# A nanobody against an autophagy-related protein

The target is a eukaryotic autophagy-related protein, or one domain of it. Its site centres on a strand carrying K48, Y49 and L50, flanked by helices and rich in lysine and arginine.

Target sequence: MKSSFKSEYPFEKRKAEAERISQKFQNRIPVICEKVEKSDVPDIDKRKYLVPGDLTVGQFVYVIRKRIMLPPEKAIFIFVNDTLPPTASLMSAVYQEHKDKDGFLYVTYSGENTFGSNTFQF

Starting nanobody sequence: EVQLQASGGGFVQPGGSLRLSCAASGYTISDDDMGWFRQAPGKEREFVSAILDFFPPKTYYADSVKGRFTISRDNSKNTVYLQMNSLRAEDTATYYCAPDILFFDDDLDEYYGYWGQGTQVTVSS

Computed backbone of the complex, before any changes:
């Protein structure tokens, strides 16, 4: 299933929101972060984030772990366009490469690294 | 709720310094990302600085204050500080502290709705 945020709001409303954020909060990336539908990690209570572009992917993963109160022994993974971005990549670089036409970066999280398996349905 | 209290404002001459404090009661700020924002009369509220809960902490500044302002945290005092040096007339504003600076809701006008009353900084020649 595609992003819940995309299903709830028409493109022009999402685009206007991303533009307003960019004008109001310089040096922040508007990110939509949602759980992979069938993952058993906790749901996140907020999906819209203003992420400094110089955070690494790994640092953003830490933000999500804190938000869902994930026990330290449990793994979490972040996906952009169904791929795992390198943890050392800057969020600004990920945004530049993967931002949606509406101006948001769409990110999903999961408790399992199902890279390949989830994207390679024969 | 009014659980965050910004203080330390006042009148100061250009080139002067002030230190603002953001104290929380009944709430531990060391577990949160914290930020400072300001609003001059007739203008929209603008971002000033943030300190993120990483080890070591990660700090951010608006371009207009970079090099002059320093954000810091003292967890033993449950307090976030904003050291403001080389103050200018354009720094005149009410200053607010806020938690949860990495998140926003669909109602962005209420994004920082729990900021309290703020503290006035007036830089006058």
């Amino acid at each position: 299933m595609k992003s819940s945020f995309k299903s709830e709001y028409p493109f022009e409303k999402r685009k206007a929101e991303a533009e307003r954020i960019s004008q109001k909060f310089q040096n922040r990336i508007p990110v939509i972060c949602e759980k992979v539908e069938k993952s058993d990690v906790p749901d996140i209570d907020k999906r819209k984030y203003l992420v400094p572009g110089d955070l690494t992917v790994g640092q953003f993963v830490y933000v999500i772990r804190k938000r869902i109160m994930l026990p330290p022994e449990k793994a979490i993974f972040i996906f952009v366009n169904d791929t795992l971005p390198p943890t050392a990549s800057l969020m600004s670089a990920v945004y530049q490469e993967h931002k949606d036409k509406d101006g948001f970066l769409y990110v999903t999280y999961s408790g399992e690294n199902t890279f390949g398996s989830n994207t390679f349905q024969f | 709720e009014v659980q965050l209290q910004a203080s330390g404002g006042g009148f100061v001459q250009p080139g002067g310094s002030l230190r603002l404090s953001c104290a929380a009661s009944g709430y531990t700020i060391s577990d949160d990302d914290m930020g400072w924002f300001r609003q001059a009369p007739g203008k929209e509220r603008e971002f000033v600085s943030a300190i993120l809960d990483f080890f070591p902490p990660k700090t951010y500044y608006a371009d207009s204050v970079k090099g002059r302002f320093t954000i810091s945290r003292d967890n033993s005092k449950n307090t976030v500080y904003l050291q403001m040096n080389s103050l200018r007339a354009e720094d005149t504003a009410t200053y607010y502290c806020a938690p949860d600076i990495l998140f926003f809701d669909d109602d962005l006008d209420e994004y920082y709705g729990y900021w309290g009353q703020g503290t006035q900084v007036t830089v006058s020649s």

Numbering runs sequentially along each chain, without an antibody scheme. All structures and binding effects here are computed predictions, not measurements.

Initially, the binder's CDR3 pairs backbone to backbone with target K48 and L50, while CDR2 rests near target Y62. Each trial edits the template, meaning the best design so far.

## CDR2 and the paired strand

What do F55P in CDR2 and F103A and D109G in CDR3 do together? They outperform the starting design in silico by a wide margin, and the result becomes the template. P55 packs against target Y62, where phenylalanine had no steady contact. A103 keeps target Y49 and trades R67 for K46, while G109 gives up faint contacts with target R20 and K24. Proline may steady its loop, and alanine may fit better beside the strand, but no edit is isolated.

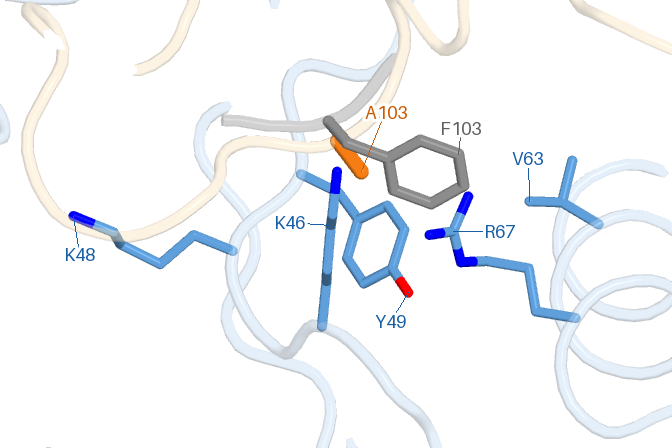
F103A near target K46, Y49 and R67, with the old side chain gray, the new one orange and target residues blue. The close-ups each come from a single predicted structure, whose polar contacts are dashed; a bond that most other predictions lack is treated as absent in the text.

How does swapping two phenylalanines for leucine, F54L in CDR2 and F104L in CDR3, fare? The pair outperforms the template in silico and is carried forward. L54 keeps target Q59 and Y62 but leaves L55 and V63. L104 keeps its backbone bond to target K48 and its packing on K48 and L50, losing I21. Binder D106 gains a salt bridge with target R47, and G109 a backbone hydrogen bond to target R20. Smaller side chains may let the loops settle differently.

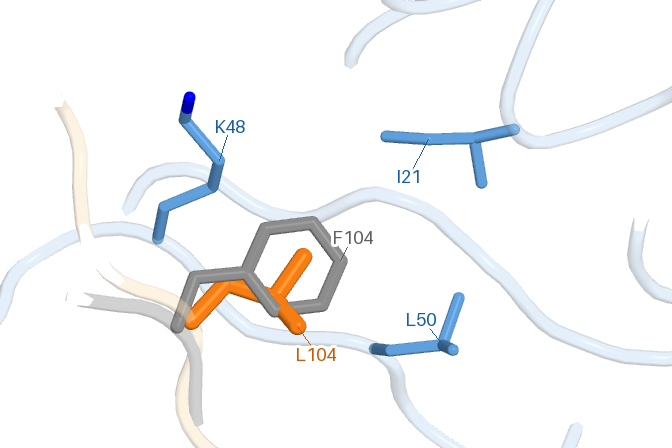
F104L beside target I21, K48 and L50.

What happens with D32Y in CDR1 and P55F? This variant underperforms in silico. Neither residue at binder position 32 contacts the target steadily, and F55 loses proline's packing on target Y62. That loss is the likelier cause.

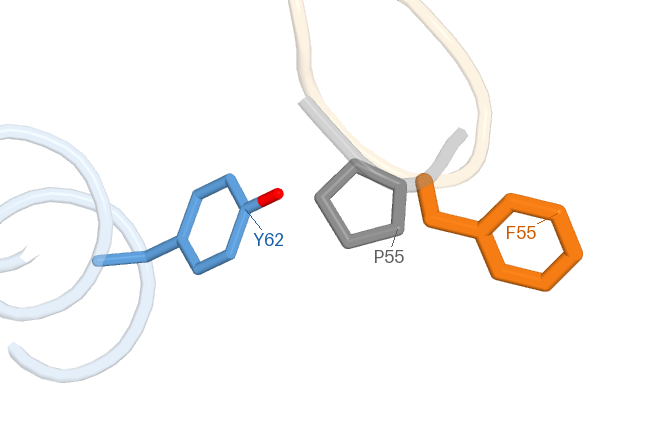
P55F next to target Y62.

How about P55S with L104I and D106E in CDR3? Together they underperform the template in silico. Serine also loses target Y62, whereas I104 keeps leucine's contacts. The longer E106 retains the salt bridge with target R47 but drops the backbone hydrogen bond to K48. Either loss could matter.

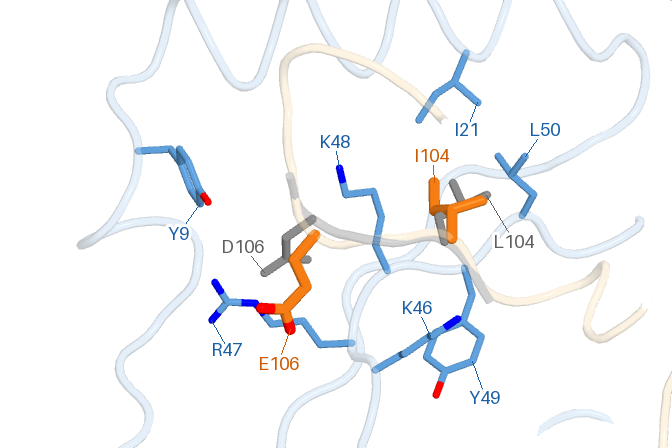
D106E and L104I near target R47, K48 and L50.

Where do L54K and D106P lead? The design underperforms severely in silico, and no reliable pose emerges. Lysine puts a charge where leucine lay against target Q59 and Y62, and proline removes the acid that paired with target R47. Both are plausible causes, but there are no new contacts to check.

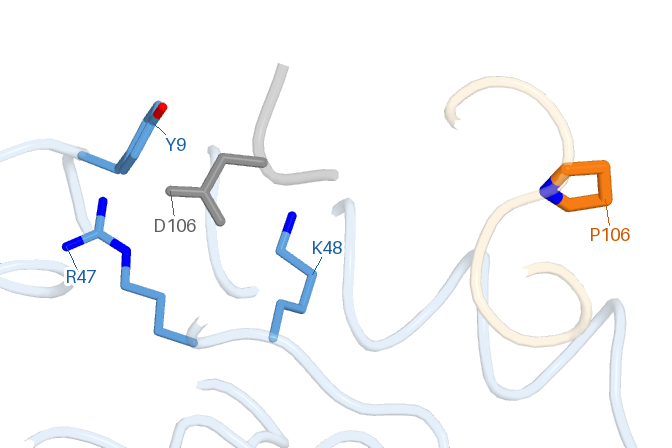
D106P near target Y9, R47 and K48, with the variant laid onto the earlier design's pose.

## CDR3 along the target's strand

What is the effect of D100N and L104H, both in CDR3? In silico, they underperform by a large margin. D100 forms salt bridges with target K46 and R67, while neutral N100 manages only a hydrogen bond to R67. H104 keeps leucine's contacts, but binder D106 loses its bridge to target R47. Weaker charge pairing probably contributes.

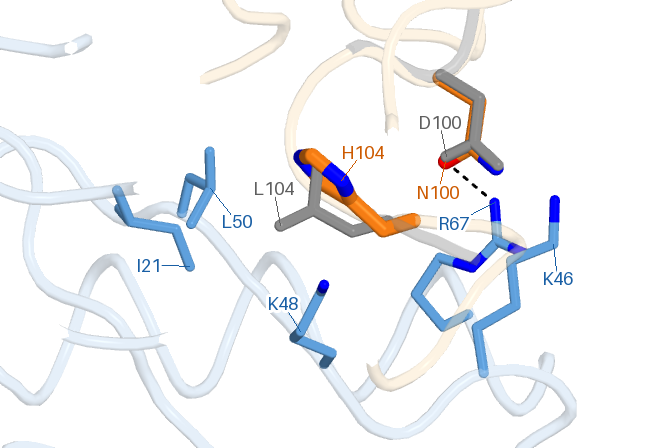
L104H and D100N among target K46, K48, L50 and R67.

What changes with L104F and G109L? The variant roughly matches the template in silico and is not adopted. F104 makes the same contacts as leucine, and L109 only grazes target R20 in place of glycine's hydrogen bond. Position 104 seems to accept either hydrophobic residue, hinting that the earlier double-leucine gain owed more to F54L.

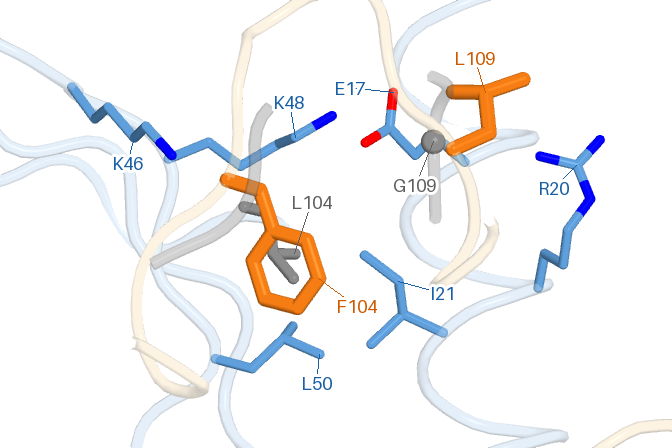
L104F and G109L near target R20, I21, K48 and L50.

How does L54K fare alongside L102A and D105E in CDR3? The trio underperforms heavily in silico, with no dependable pose. Alanine removes most of the side chain that lay against target P52 and V63, and glutamate lengthens the acid that bridged to target K46. Both variants with L54K lack a reliable pose, which casts suspicion on lysine without isolating it.

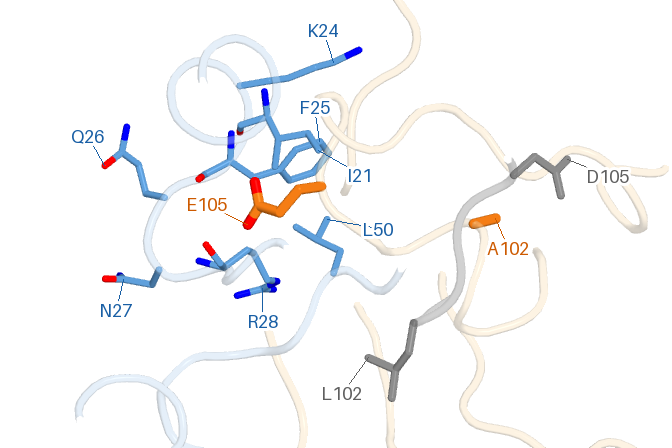
L102A and D105E with target I21, F25 and L50, the variant laid onto the earlier design's pose.

What comes of L102I and A103W? The pair underperforms sharply in silico. I102 keeps its backbone bond to target L50 and its packing on V63, but loses P52. W103 adds target R67, yet binder D106 loses its bonds to target R47 and K48. Isoleucine's early branch or tryptophan's bulk may disturb how the loop sits.

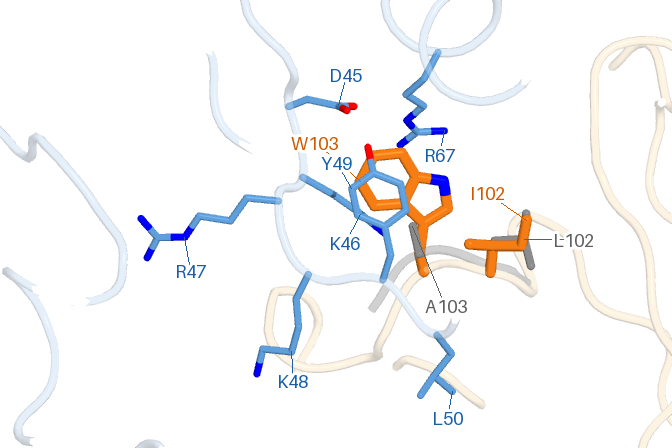
L102I and A103W near target K46, Y49, L50 and R67.

And L102F and L104I with Y111Q, also in CDR3? These underperform the template greatly in silico. F102 holds target P52 but loses V63, and I104 again mirrors leucine. Q111 loses tyrosine's packing on target F25 and L50, a greasy patch that glutamine probably covers poorly. Binder D106 and G109 also lose backbone hydrogen bonds.

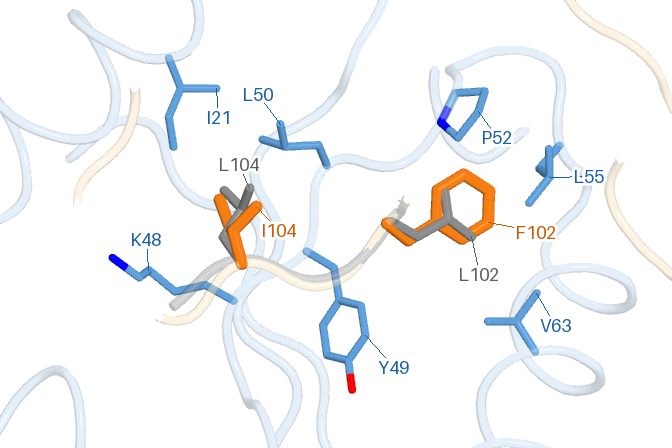
L102F and L104I among target I21, L50, P52 and V63.

## The CDR3 flank and CDR1

What do D100T, E110S and Y111K do? They underperform in silico. T100 only brushes target R67, giving up aspartate's salt bridges. S110 loses the bridge from this end of CDR3 to target K24, and K111 leaves target F25 and L50. Removing acids and adding lysine probably suits this basic site badly.

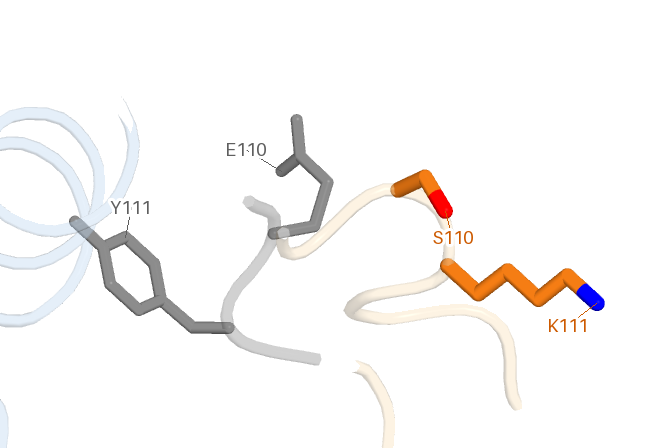
Y111K and E110S, with the old binder laid onto the new pose and no target residue close enough to draw.

How do D31Q in CDR1 and G109D compare with the template? They come out about level in silico, so the template stays. Either residue at binder position 31 merely grazes target K66, and D109 loses the hydrogen bond to target R20. That bond appears dispensable, and D109G probably contributed little to the first trial's gain.

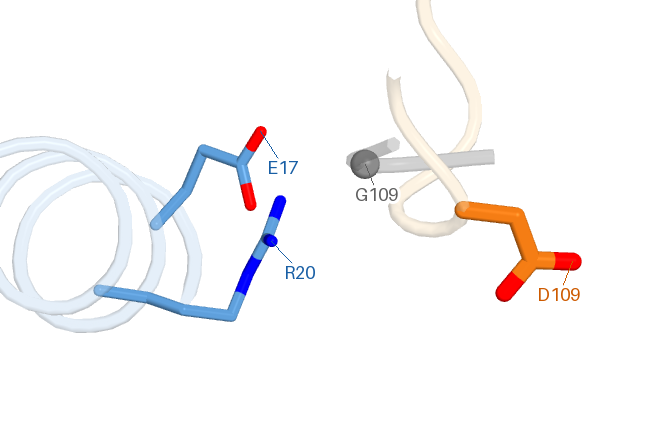
G109D near target E17 and R20.

What follows from L104R, D106F and Y111W? The combination underperforms in silico. R104 loses the backbone pairing and scarcely reaches target K48. F106 instead nestles against target residues including I21, Y49 and L50, abandoning the R47 salt bridge, while W111 has no steady contact. The new packing apparently cannot repay these losses.

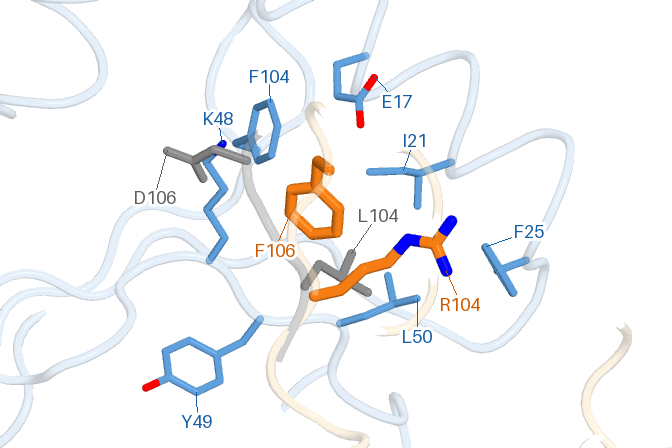
D106F and L104R near target I21, K48 and L50, with the old binder laid onto the new pose.

How do the aromatic edits D32Y, A103Y and L104F fare? In silico, this design underperforms the template. Y32 again makes no steady contact, and Y103 keeps target K46 but loses Y49. F104 adds target I21 and Y49, while binder D106 switches its bridge from target R47 to K48. Since F104 was tolerated earlier, Y103 is a likelier culprit, though Y32 cannot be excluded.

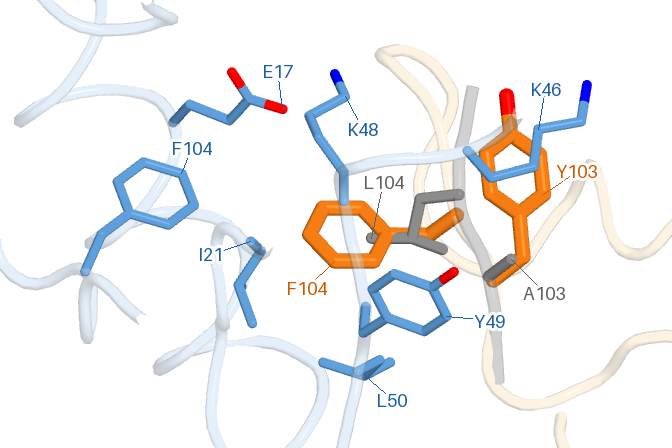
L104F and A103Y among target I21, K46, K48 and Y49.

What about D33Q in CDR1 with L102I? The pair underperforms by a wide margin in silico. Q33 gives up the salt bridge to target K66 and just skims V63, and binder D53 loses its backbone hydrogen bond to target K66. I102 shifts from target V63 toward V51. Lost charge pairing and a poorer hydrophobic fit may both contribute.

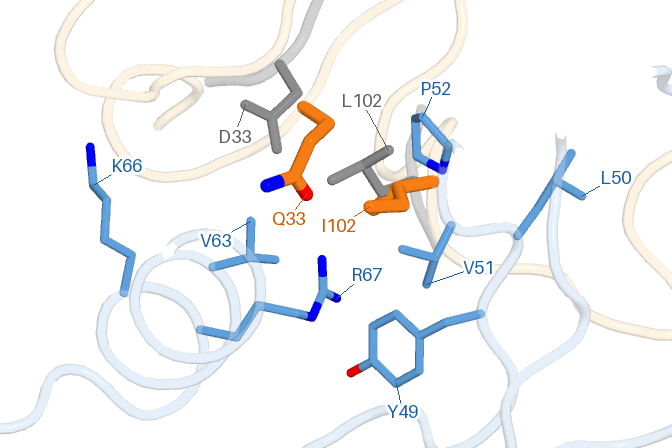
L102I and D33Q near target V51, P52, V63 and K66.

What results from D31Y with A103R and D107P in CDR3? The variant underperforms drastically in silico, and its pose shifts. Y31 has no steady contact. R103 bridges to target D45 but brings positive charge close to target R67. P107 moves from the fringe of target Y9 onto F25 and L50, and binder L104 loses its backbone bond to target K48. Repulsion or proline's rigidity may unseat the loop.

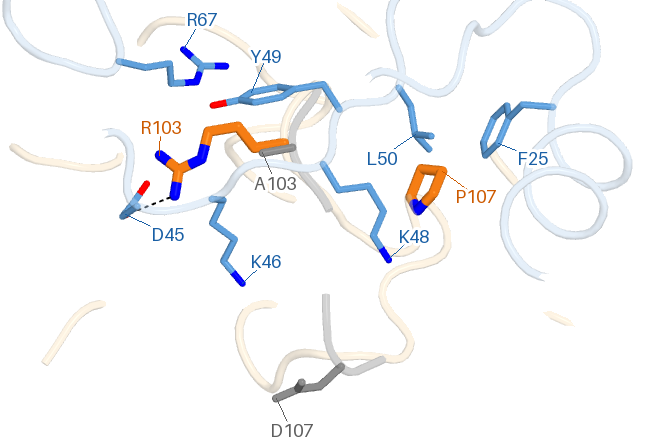
A103R and D107P near target F25, D45, K48 and R67.

## The whole interface

The best design overall comes from the second trial and carries F54L, F55P, F103A, F104L and D109G. It far outperforms the starting nanobody in silico, with a confidently predicted interface.

Final sequence: EVQLQASGGGFVQPGGSLRLSCAASGYTISDDDMGWFRQAPGKEREFVSAILDLPPPKTYYADSVKGRFTISRDNSKNTVYLQMNSLRAEDTATYYCAPDILALDDDLGEYYGYWGQGTQVTVSS

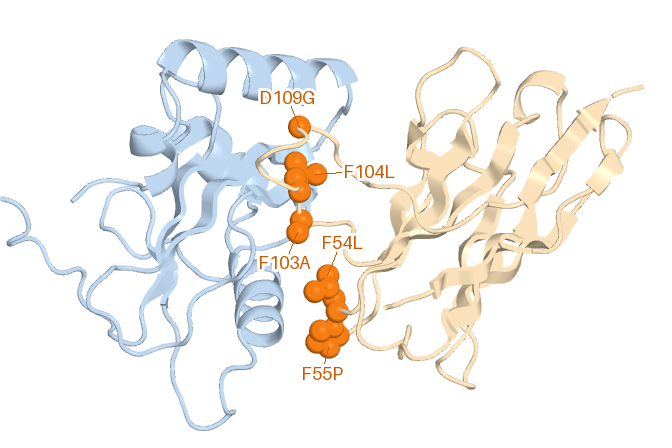
The final complex, with the target pale blue, the binder pale orange and side chains that differ from the start as orange spheres.

The predictions favor a binder whose positions 102 and 104 pair backbone to backbone with target L50 and K48. They prefer leucine at 102, reaching both target P52 and V63, a small alanine at 103, and leucine or phenylalanine at 104. Binder L54 and P55 cover target Y62, Y60 rests on target P52 and D54, and Y111 covers target F25 and L50.

Around this core, the predictions favor acids facing the target's bases: binder D33 and D53 at K66, D100 at K46 and R67, D105 at K46, D106 at R47, and E110 at K24. Binder positions 31 and 109 look tolerant.

Although these edits were always tried in combination, the predictions argue against bulk at 103, replacing P55, L102 or Y111, removing the paired acids, and adding positive charge at 54, 103, 104 or 111.